Covering a charged and greasy strand face on a DUF3168 domain protein

The surface covered by this binder is a patch of neighbouring strands on the target, with a few loop residues at its edges. It mixes two characters: one part is rich in positive charge, and another offers nonpolar and aromatic side chains. The target is a DUF3168 domain-containing protein from Streptosporangiaceae, and the binder is a 66-residue minibinder that meets it with two helices and a short leading loop. Structures and binding changes alike were computed by a model; nothing was measured in the lab.

The target sequence: MSALWPVQQAIHAKVHPAAQAATSGPLAEVSGLWDEPPEGSTVPYLTFGEITETPMDDHTSRGYEVIVIINAWSDYTGNRQASLIIAEVVALLHRQPLDIDGWDLISIAHKADGVRKTSGNQSPNRRQAQARFRVWVTQPRQN
The starting binder: SLSPLRVDELDAEDLRQVIRRAERRMEEEGDPGSRKYRRLAGKVRFVKRRLRAVEQKIREQRAAEQ

Backbone model:
């Protein structure tokens, strides 16, 4: 049984409502966390990037290491907005509780981050801030 | 940003805390035959194996920095 979807859903359930509810600070203008942003969406918003899993089973337990990428997109002139948004996402997730349906969370940890300019003619100021999270999950094997 | 070694040290401490909490819950459950006790014991065994792997990575990183 894969942990990919349950982990994605759990992170979405924590981050998306926080962005929706924010009235101040870096998340206030963030529309949400999207798998695929709706056509015509304006920045800033968050998207899932690549999500991968690696098995860590033993005789009595099924386990995974799940790597989750989250992107923050911004057209603010400079790195500030995207950087502050991703810092809030890190604060929400890093070593915090996470309810993962059908799995026991061992831990979630922020492993890396960065910001890059991804501008083109249509988006001359576009920034992508990215955070990488490591999630360890386990569940009992059925004998 | 924190060094890779410091990140691994913090991960090891997180795993130790997971173990301590789970072992406390096993003690509170008390019955080694119960489903809850067995599930907690399996989690502890899994997390201890993970902790040993992280501790080995820390030893290797410290050796490489010397």
């Amino acid at each position: 049984m894969s942990a990919l979807w349950p982990v994605q859903q759990a992170i979405h359930a924590k981050v998306h409502p926080a962005a929706q509810a924010a009235t101040s600070g870096p998340l206030a203008e963030v529309s949400g966390l999207w798998d695929e942003p709706p056509e015509g969406s304006t920045v800033p918003y968050l998207t899932f990037g690549e999500i991968t899993e690696t098995p860590m089973d033993d005789h009595t337990s099924r386990g995974y290491e799940v790597i989750v990428i989250i992107n923050a997109w911004s057209d603010y002139t400079g790195n500030r907005q995207a950087s502050l948004i991703i810092a809030e996402v890190v604060a929400l997730l890093h070593r915090q509780p996470l309810d993962i349906d059908g799995w026991d969370l061992i831990s979630i940890a922020h492993k890396a981050d960065g910001v890059r300019k991804t501008s083109g003619n249509q988006s001359p100021n576009r920034r992508q801030a990215q955070a990488r999270f490591r999630v360890w999950v386990t569940q009992p094997r059925q004998n | 940003s924190l060094s890779p070694l410091r990140v691994d040290e913090l991960d090891a401490e997180d795993l130790r805390q997971v173990i301590r909490r789970a072992e406390r819950r096993m003690e509170e459950e008390g019955d080694p035959g119960s489903r809850k006790y067995r599930r907690l014991a399996g989690k502890v065994r899994f997390v201890k194996r993970r902790l040993r792997a992280v501790e080995q990575k820390i030893r290797e990183q410290r050796a490489a920095e010397q």

On the target, Arg95, Lys111 and Arg134 supplied the positive charge, while Met56, Ile106 and Trp136 supplied much of the nonpolar surface. In the starting model, binder Asp11 on helix 1 formed salt bridges with all three of those basic residues, and Asp14 lay against Arg95. On helix 2, binder Phe46 covered target Met56, Gly63, Ile106 and Thr138, and Arg49 hydrogen-bonded to the backbone of target Met56 and Asp57.

The first candidate combined three mutations in the binder: Asp11 to Glu, Phe46 to Leu and Arg49 to Gln. It was a poorer predicted binder than the start, which stayed the running best. The original residues held the salt bridges, nonpolar contacts and backbone hydrogen bonds just described. The model could not place the new version reliably, so its contacts cannot be read, and the three effects cannot be separated.

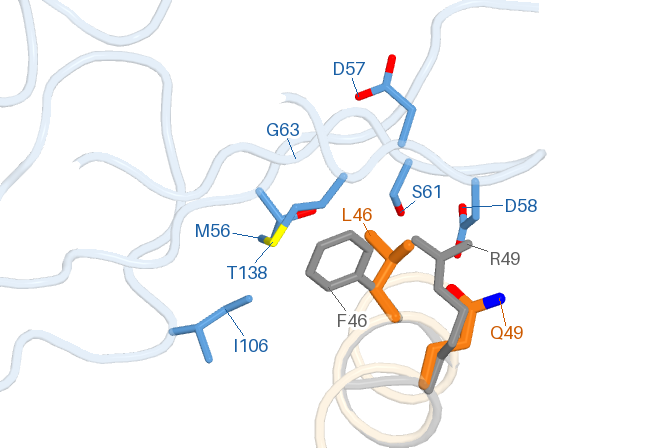
Close-up of binder mutations Phe46 to Leu and Arg49 to Gln laid onto the earlier pose, with old side chains gray, new ones orange and target residues Met56, Asp57, Asp58, Ser61, Gly63, Ile106 and Thr138 blue. These views use one predicted model apiece and draw its polar contacts as dashes; the text goes by what most predictions agree on, which may be fewer bonds.

The next candidate carried one mutation, Asp14 to Glu, on helix 1. It was predicted to strengthen binding by a large margin and became the running best. Asp14 had only lain against target Arg95; Glu14 formed a salt bridge with it and also a hydrogen bond to target Ser107. The likely reason is size: Glu keeps the negative charge on a longer side chain.

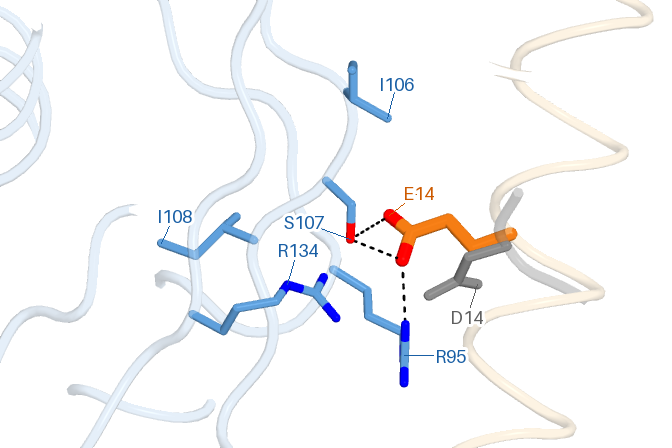
Close-up of binder Asp14 to Glu, with target residues Arg95, Ile106, Ser107, Ile108 and Arg134.

Val18 to Ala, one turn further along helix 1, came next. The mutation was predicted to be harmless, with binding about level, and it was not carried forward. Val18 had made only slight contact with target Ile106, and Ala18 touched it more firmly. Elsewhere, Asp11 lost its salt bridge with target Arg95 while other small contacts appeared. The modest role of Val18 probably explains the flat result.

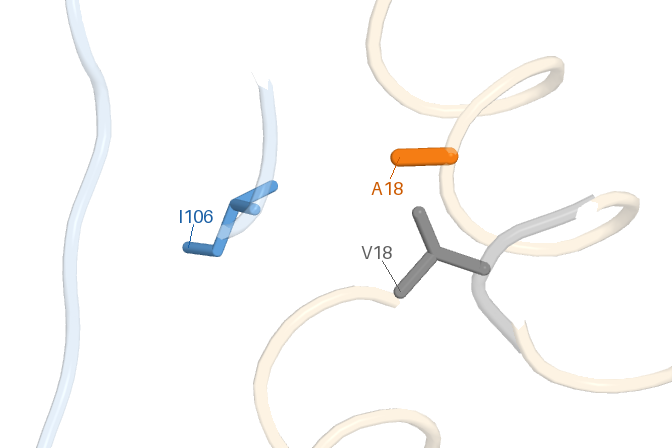
Close-up of binder Val18 to Ala, with target residue Ile106.

Then came Asp11 to Ser, again on helix 1. Predicted affinity was far lower, and the running best stood. Asp11 had paired with target Arg95, Lys111 and Arg134 and also touched Trp136. No trustworthy pose emerged for Ser11, but the loss of a negative charge facing three basic residues is a plausible cause.

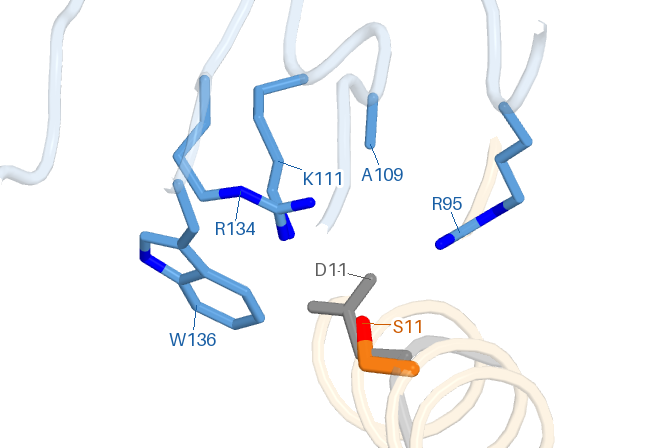
Close-up of binder Asp11 to Ser laid onto the earlier pose, with target residues Arg95, Ala109, Lys111, Arg134 and Trp136.

The following candidate joined Val18 to Ala with two helix 2 mutations, Arg39 to Gln and Lys43 to Gln. Together they were expected to hurt binding badly, and none was kept. Arg39 had formed a salt bridge with target Asp104 and covered Pro140; Gln39 only grazed Pro140 and Arg141. Gln43 settled against target Thr138, where Lys43 had made faint contacts. The whole pose shifted, and Phe46 lost its contacts with target Ser61 and Ile106. Lost charge pairing may have contributed, but blame cannot be assigned within the trio.

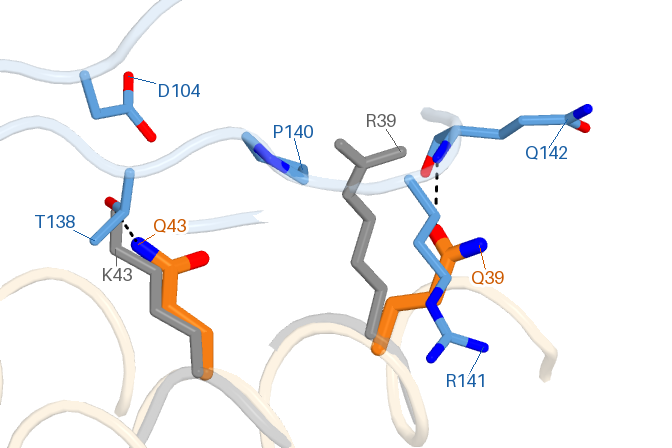
Close-up of binder Arg39 to Gln and Lys43 to Gln, the old binder laid onto the new pose, with target residues Asp104, Thr138, Pro140, Arg141 and Gln142.

Position 14 returned with Glu14 to Met. This mutation was predicted to be very harmful, so Glu14 remained. Glu14 had held its salt bridge with target Arg95 and its hydrogen bond to Ser107. The model gave no dependable placement for Met14, which is similar in length but uncharged and could not replace that salt bridge. Loss of charge is therefore a reasonable inference.

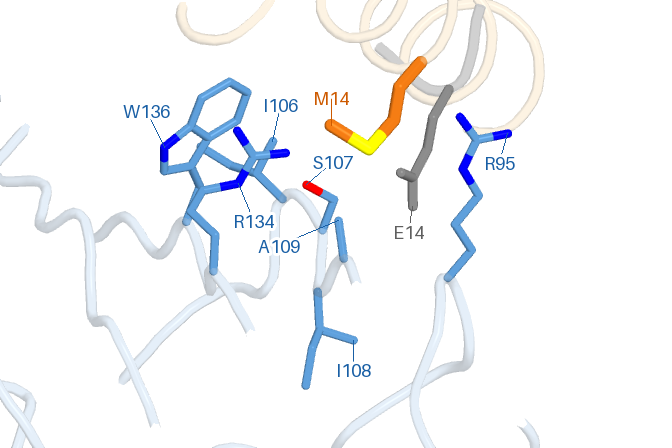
Close-up of binder Glu14 to Met, with target residues Arg95, Ile106, Ser107, Ile108, Ala109, Arg134 and Trp136.

On helix 2, Phe46 to Tyr was tried alone. It was a much poorer predicted binder, and Phe46 stayed. That ring had rested on target Met56, Ser61, Gly63, Ile106 and Thr138. Tyr keeps the aromatic ring but adds a polar hydroxyl, which may suit this largely nonpolar contact badly. Without a reliable pose, that remains a guess.

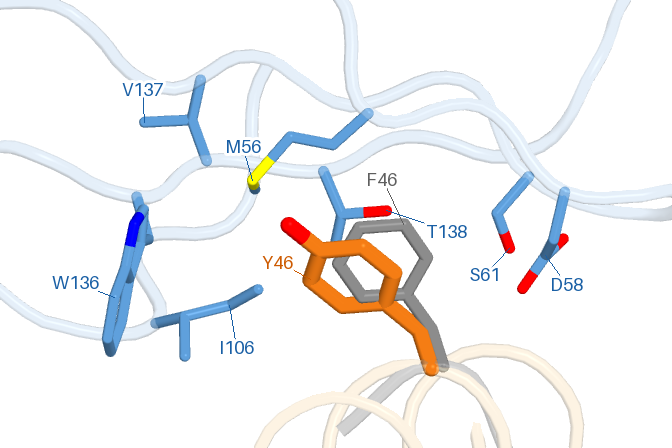
Close-up of binder Phe46 to Tyr laid onto the earlier pose, with target residues Met56, Asp58, Ser61, Ile106, Trp136, Val137 and Thr138.

Asp11 to His was the next mutation. Binding was predicted to weaken greatly, and the running best was unchanged. Asp11 had served target Arg95, Lys111 and Arg134 at once. His is neutral or positively charged, so it probably could not stand in for an acid there; its own contacts could not be modelled with confidence.

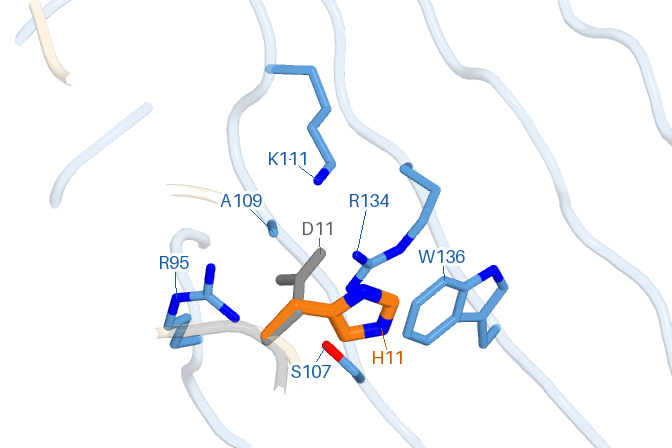
Close-up of binder Asp11 to His laid onto the earlier pose, with target residues Arg95, Ser107, Ala109, Lys111, Arg134 and Trp136.

Three mutations then came together: Leu10 to Glu and Val18 to Ala on helix 1, and Arg39 to Gln on helix 2. The set was expected to help, by a clear step, and became the running best. Gln39 gave up the salt bridge with target Asp104 but kept Pro140. Glu10, like Leu10, made only slight contact with target Arg95, and Ala18 lost steady contact altogether. Binder Leu5 gained contacts with target Ile67, Lys111 and Arg132. That may have helped, though no single mutation can take the credit.

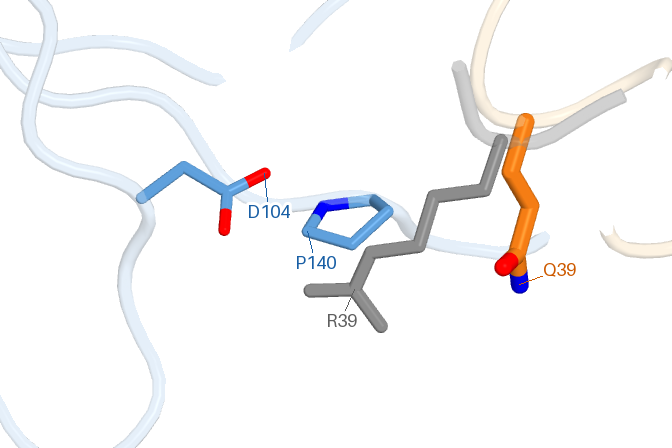
Close-up of binder Arg39 to Gln, with target residues Asp104 and Pro140.

The next candidate trimmed nonpolar side chains: Leu2 to Ala and Leu5 to Ala in the leading loop, with Leu15 to Ile on helix 1. Predicted affinity was far lower, and all three were dropped. Leu2 had touched target Ile67, and Ala2 had no steady contact. Leu5 had reached Ile67, Lys111, Arg132 and Arg134, whereas Ala5 kept only Arg134. Ile15 still met target Trp136. Lost nonpolar bulk in the loop is a likely contributor, but the mutations were not tested apart.

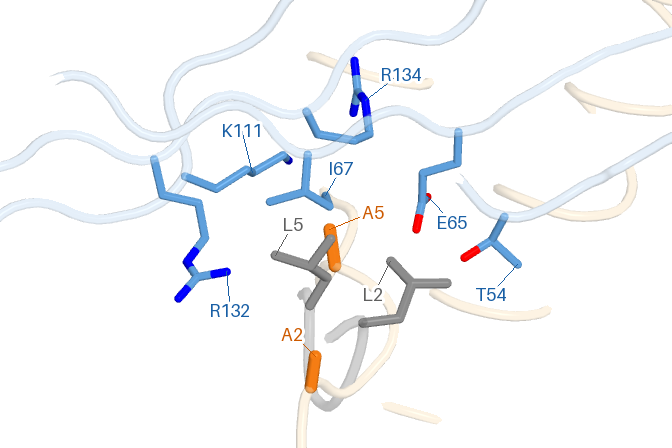
Close-up of binder Leu5 to Ala and Leu2 to Ala, with target residues Thr54, Glu65, Ile67, Lys111, Arg132 and Arg134.

Arg50 to Tyr on helix 2 followed. It was predicted to be strongly harmful, and Arg50 stayed. Yet Tyr50 kept the old contacts with target Met56 and Trp136 and added hydrogen bonds to Glu65 and Trp136. Only a contact between binder Leu5 and target Arg134 went missing. The contacts do not explain so large a drop.

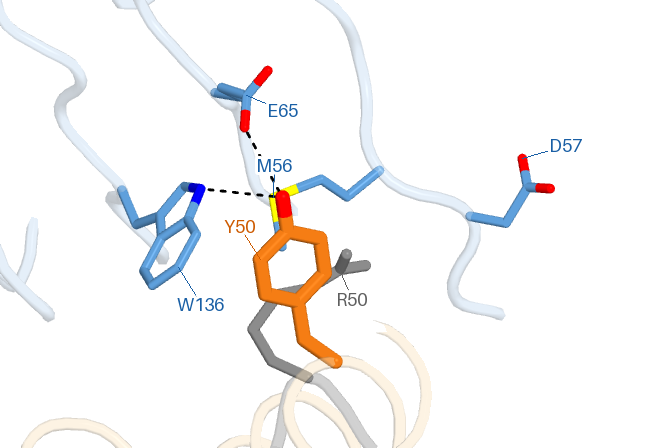
Close-up of binder Arg50 to Tyr, with target residues Met56, Asp57, Glu65 and Trp136.

Leu15 to Val, on helix 1, was tested singly. It left predicted binding about where it was, and it was not adopted. Both side chains rested on target Trp136. Val is smaller but still nonpolar, which probably sufficed.

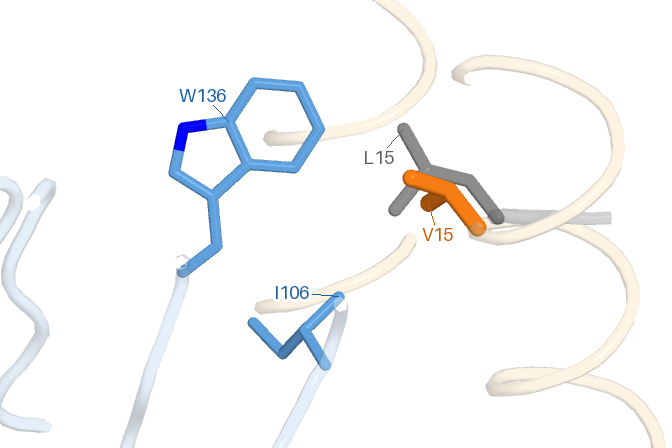
Close-up of binder Leu15 to Val, with target residues Ile106 and Trp136.

Another triple paired Glu14 to Asp on helix 1 with Phe46 to Trp and Val47 to Trp on helix 2. It was a far poorer predicted binder, and the running best held. Asp14 kept the contacts with target Arg95 and Ser107 and added a salt bridge with Arg134. Trp46 gained a hydrogen bond to target Asp58 but lost Ser61 and Gly63, while Trp47 still touched Ile106. Two larger aromatic rings may have fitted poorly, but the mostly preserved contacts do not settle it.

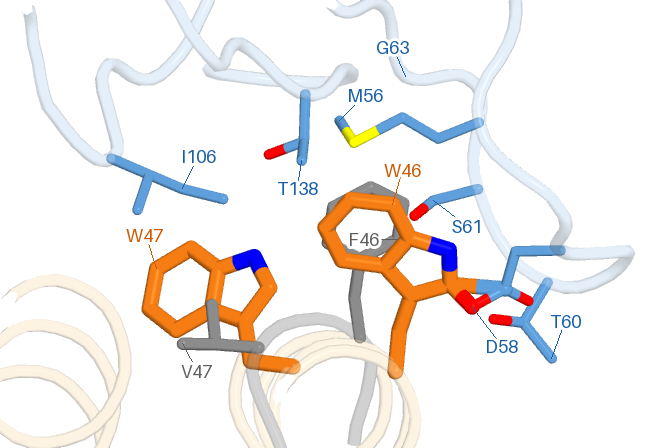
Close-up of binder Phe46 to Trp and Val47 to Trp, with target residues Met56, Asp58, Thr60, Ser61, Gly63, Ile106 and Thr138.

Position 50 came up again with Arg50 to Leu. This time binding was predicted to strengthen clearly, and the mutation was carried forward. Arg50 had covered target Met56 and Trp136; Leu50 kept Trp136 and exchanged Met56 for Ile106. A nonpolar side chain probably suits those neighbours better than a charged one.

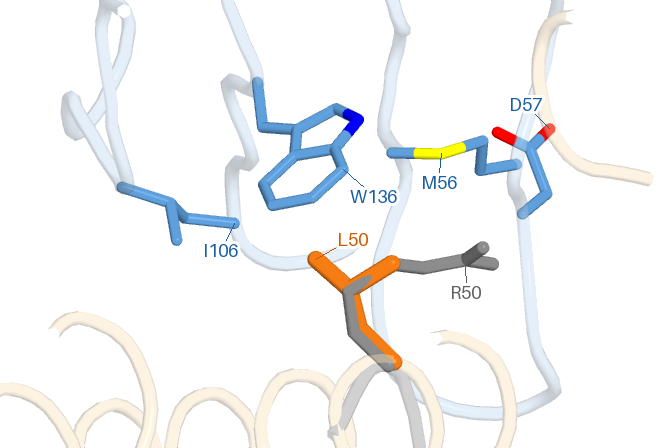
Close-up of binder Arg50 to Leu, with target residues Met56, Asp57, Ile106 and Trp136.

Ala41 to Arg, also on helix 2, was next. Predicted affinity hardly moved, and Ala41 was retained. Neither side chain had steady contact with the target, which fits the flat result.

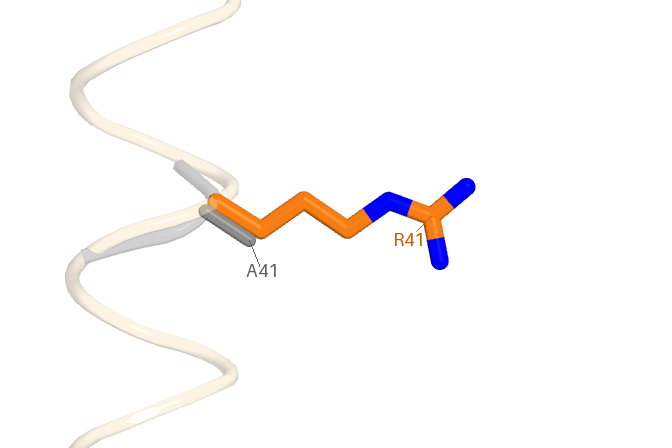
Close-up of binder Ala41 to Arg, where no target residue is close enough to be drawn.

Glu10 to Ser revisited helix 1. The mutation was predicted to be harmless, and Glu10 stayed in place. By then Glu10 formed a salt bridge with target Arg95, and Ser10 only brushed it. Binder Asp11 and Glu14 also served Arg95, so this extra charge may have been dispensable.

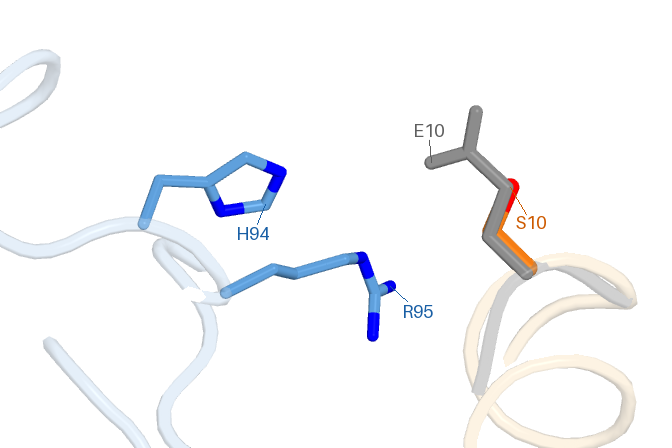
Close-up of binder Glu10 to Ser, with target residues His94 and Arg95.

Last came Arg45 to Ile on helix 2. It was expected neither to help nor to hurt, and it was not carried forward. Ile45 met target Thr60 more firmly than Arg45 had, the backbone of binder Gly42 hydrogen-bonded to Thr60, and Leu50 regained Met56. These added contacts brought no predicted gain, and the model does not show why.

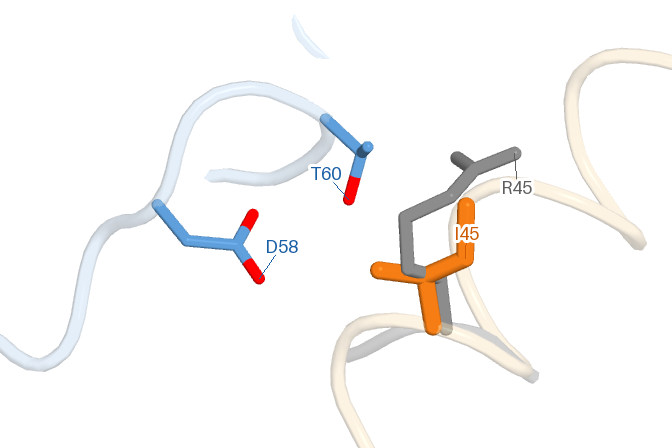
Close-up of binder Arg45 to Ile, with target residues Asp58 and Thr60.

The overall best was therefore the candidate with Arg50 to Leu, which also carried Asp14 to Glu, Leu10 to Glu, Val18 to Ala and Arg39 to Gln. It was predicted to bind far better than the start, with a confidently modelled interface.

The final binder: SLSPLRVDEEDAEELRQAIRRAERRMEEEGDPGSRKYRQLAGKVRFVKRLLRAVEQKIREQRAAEQ

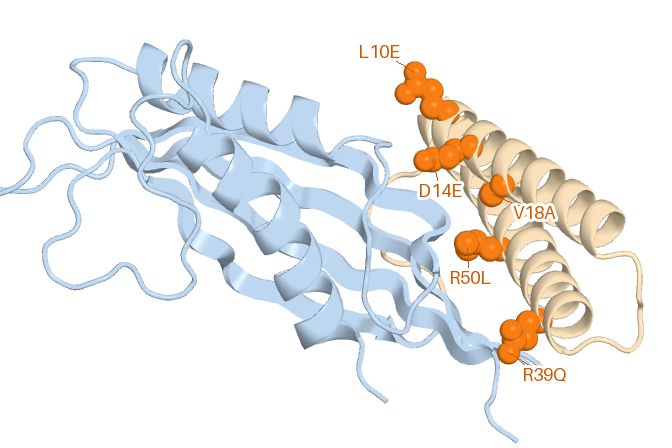
The whole final complex, with the target pale blue, the binder pale orange and the side chains that differ from the start shown as orange spheres.

What, then, did this target seem to want? The predictions favored acidic side chains on helix 1 facing the target's basic cluster: Asp at position 11, where Ser and His each fared far worse, and Glu at 14, where the shorter Asp and the uncharged Met were both poorer when tested singly. On helix 2 they favored nonpolar contact with target Ile106 and Trp136, through Phe46 and Leu50. Tyr was strongly disfavored at both positions, even though it added hydrogen bonds at 50. Position 15 needed a nonpolar side chain against Trp136, as far as tested, and Val served about as well as Leu.

Other lessons are softer. Leu2 and Leu5 in the loop, and Arg49 with its hydrogen bonds to the target's backbone, look worth keeping, but they were changed only in groups. Gln39 was acceptable in the best design, while Lys43 to Gln appeared only in a losing set and deserves caution. Positions 10, 18, 41 and 45 tolerated the single changes tried. The predictions advise against removing the acids that face Arg95, Lys111 and Arg134, against putting a polar group on the ring at 46, and against counting new contacts as proof of a gain.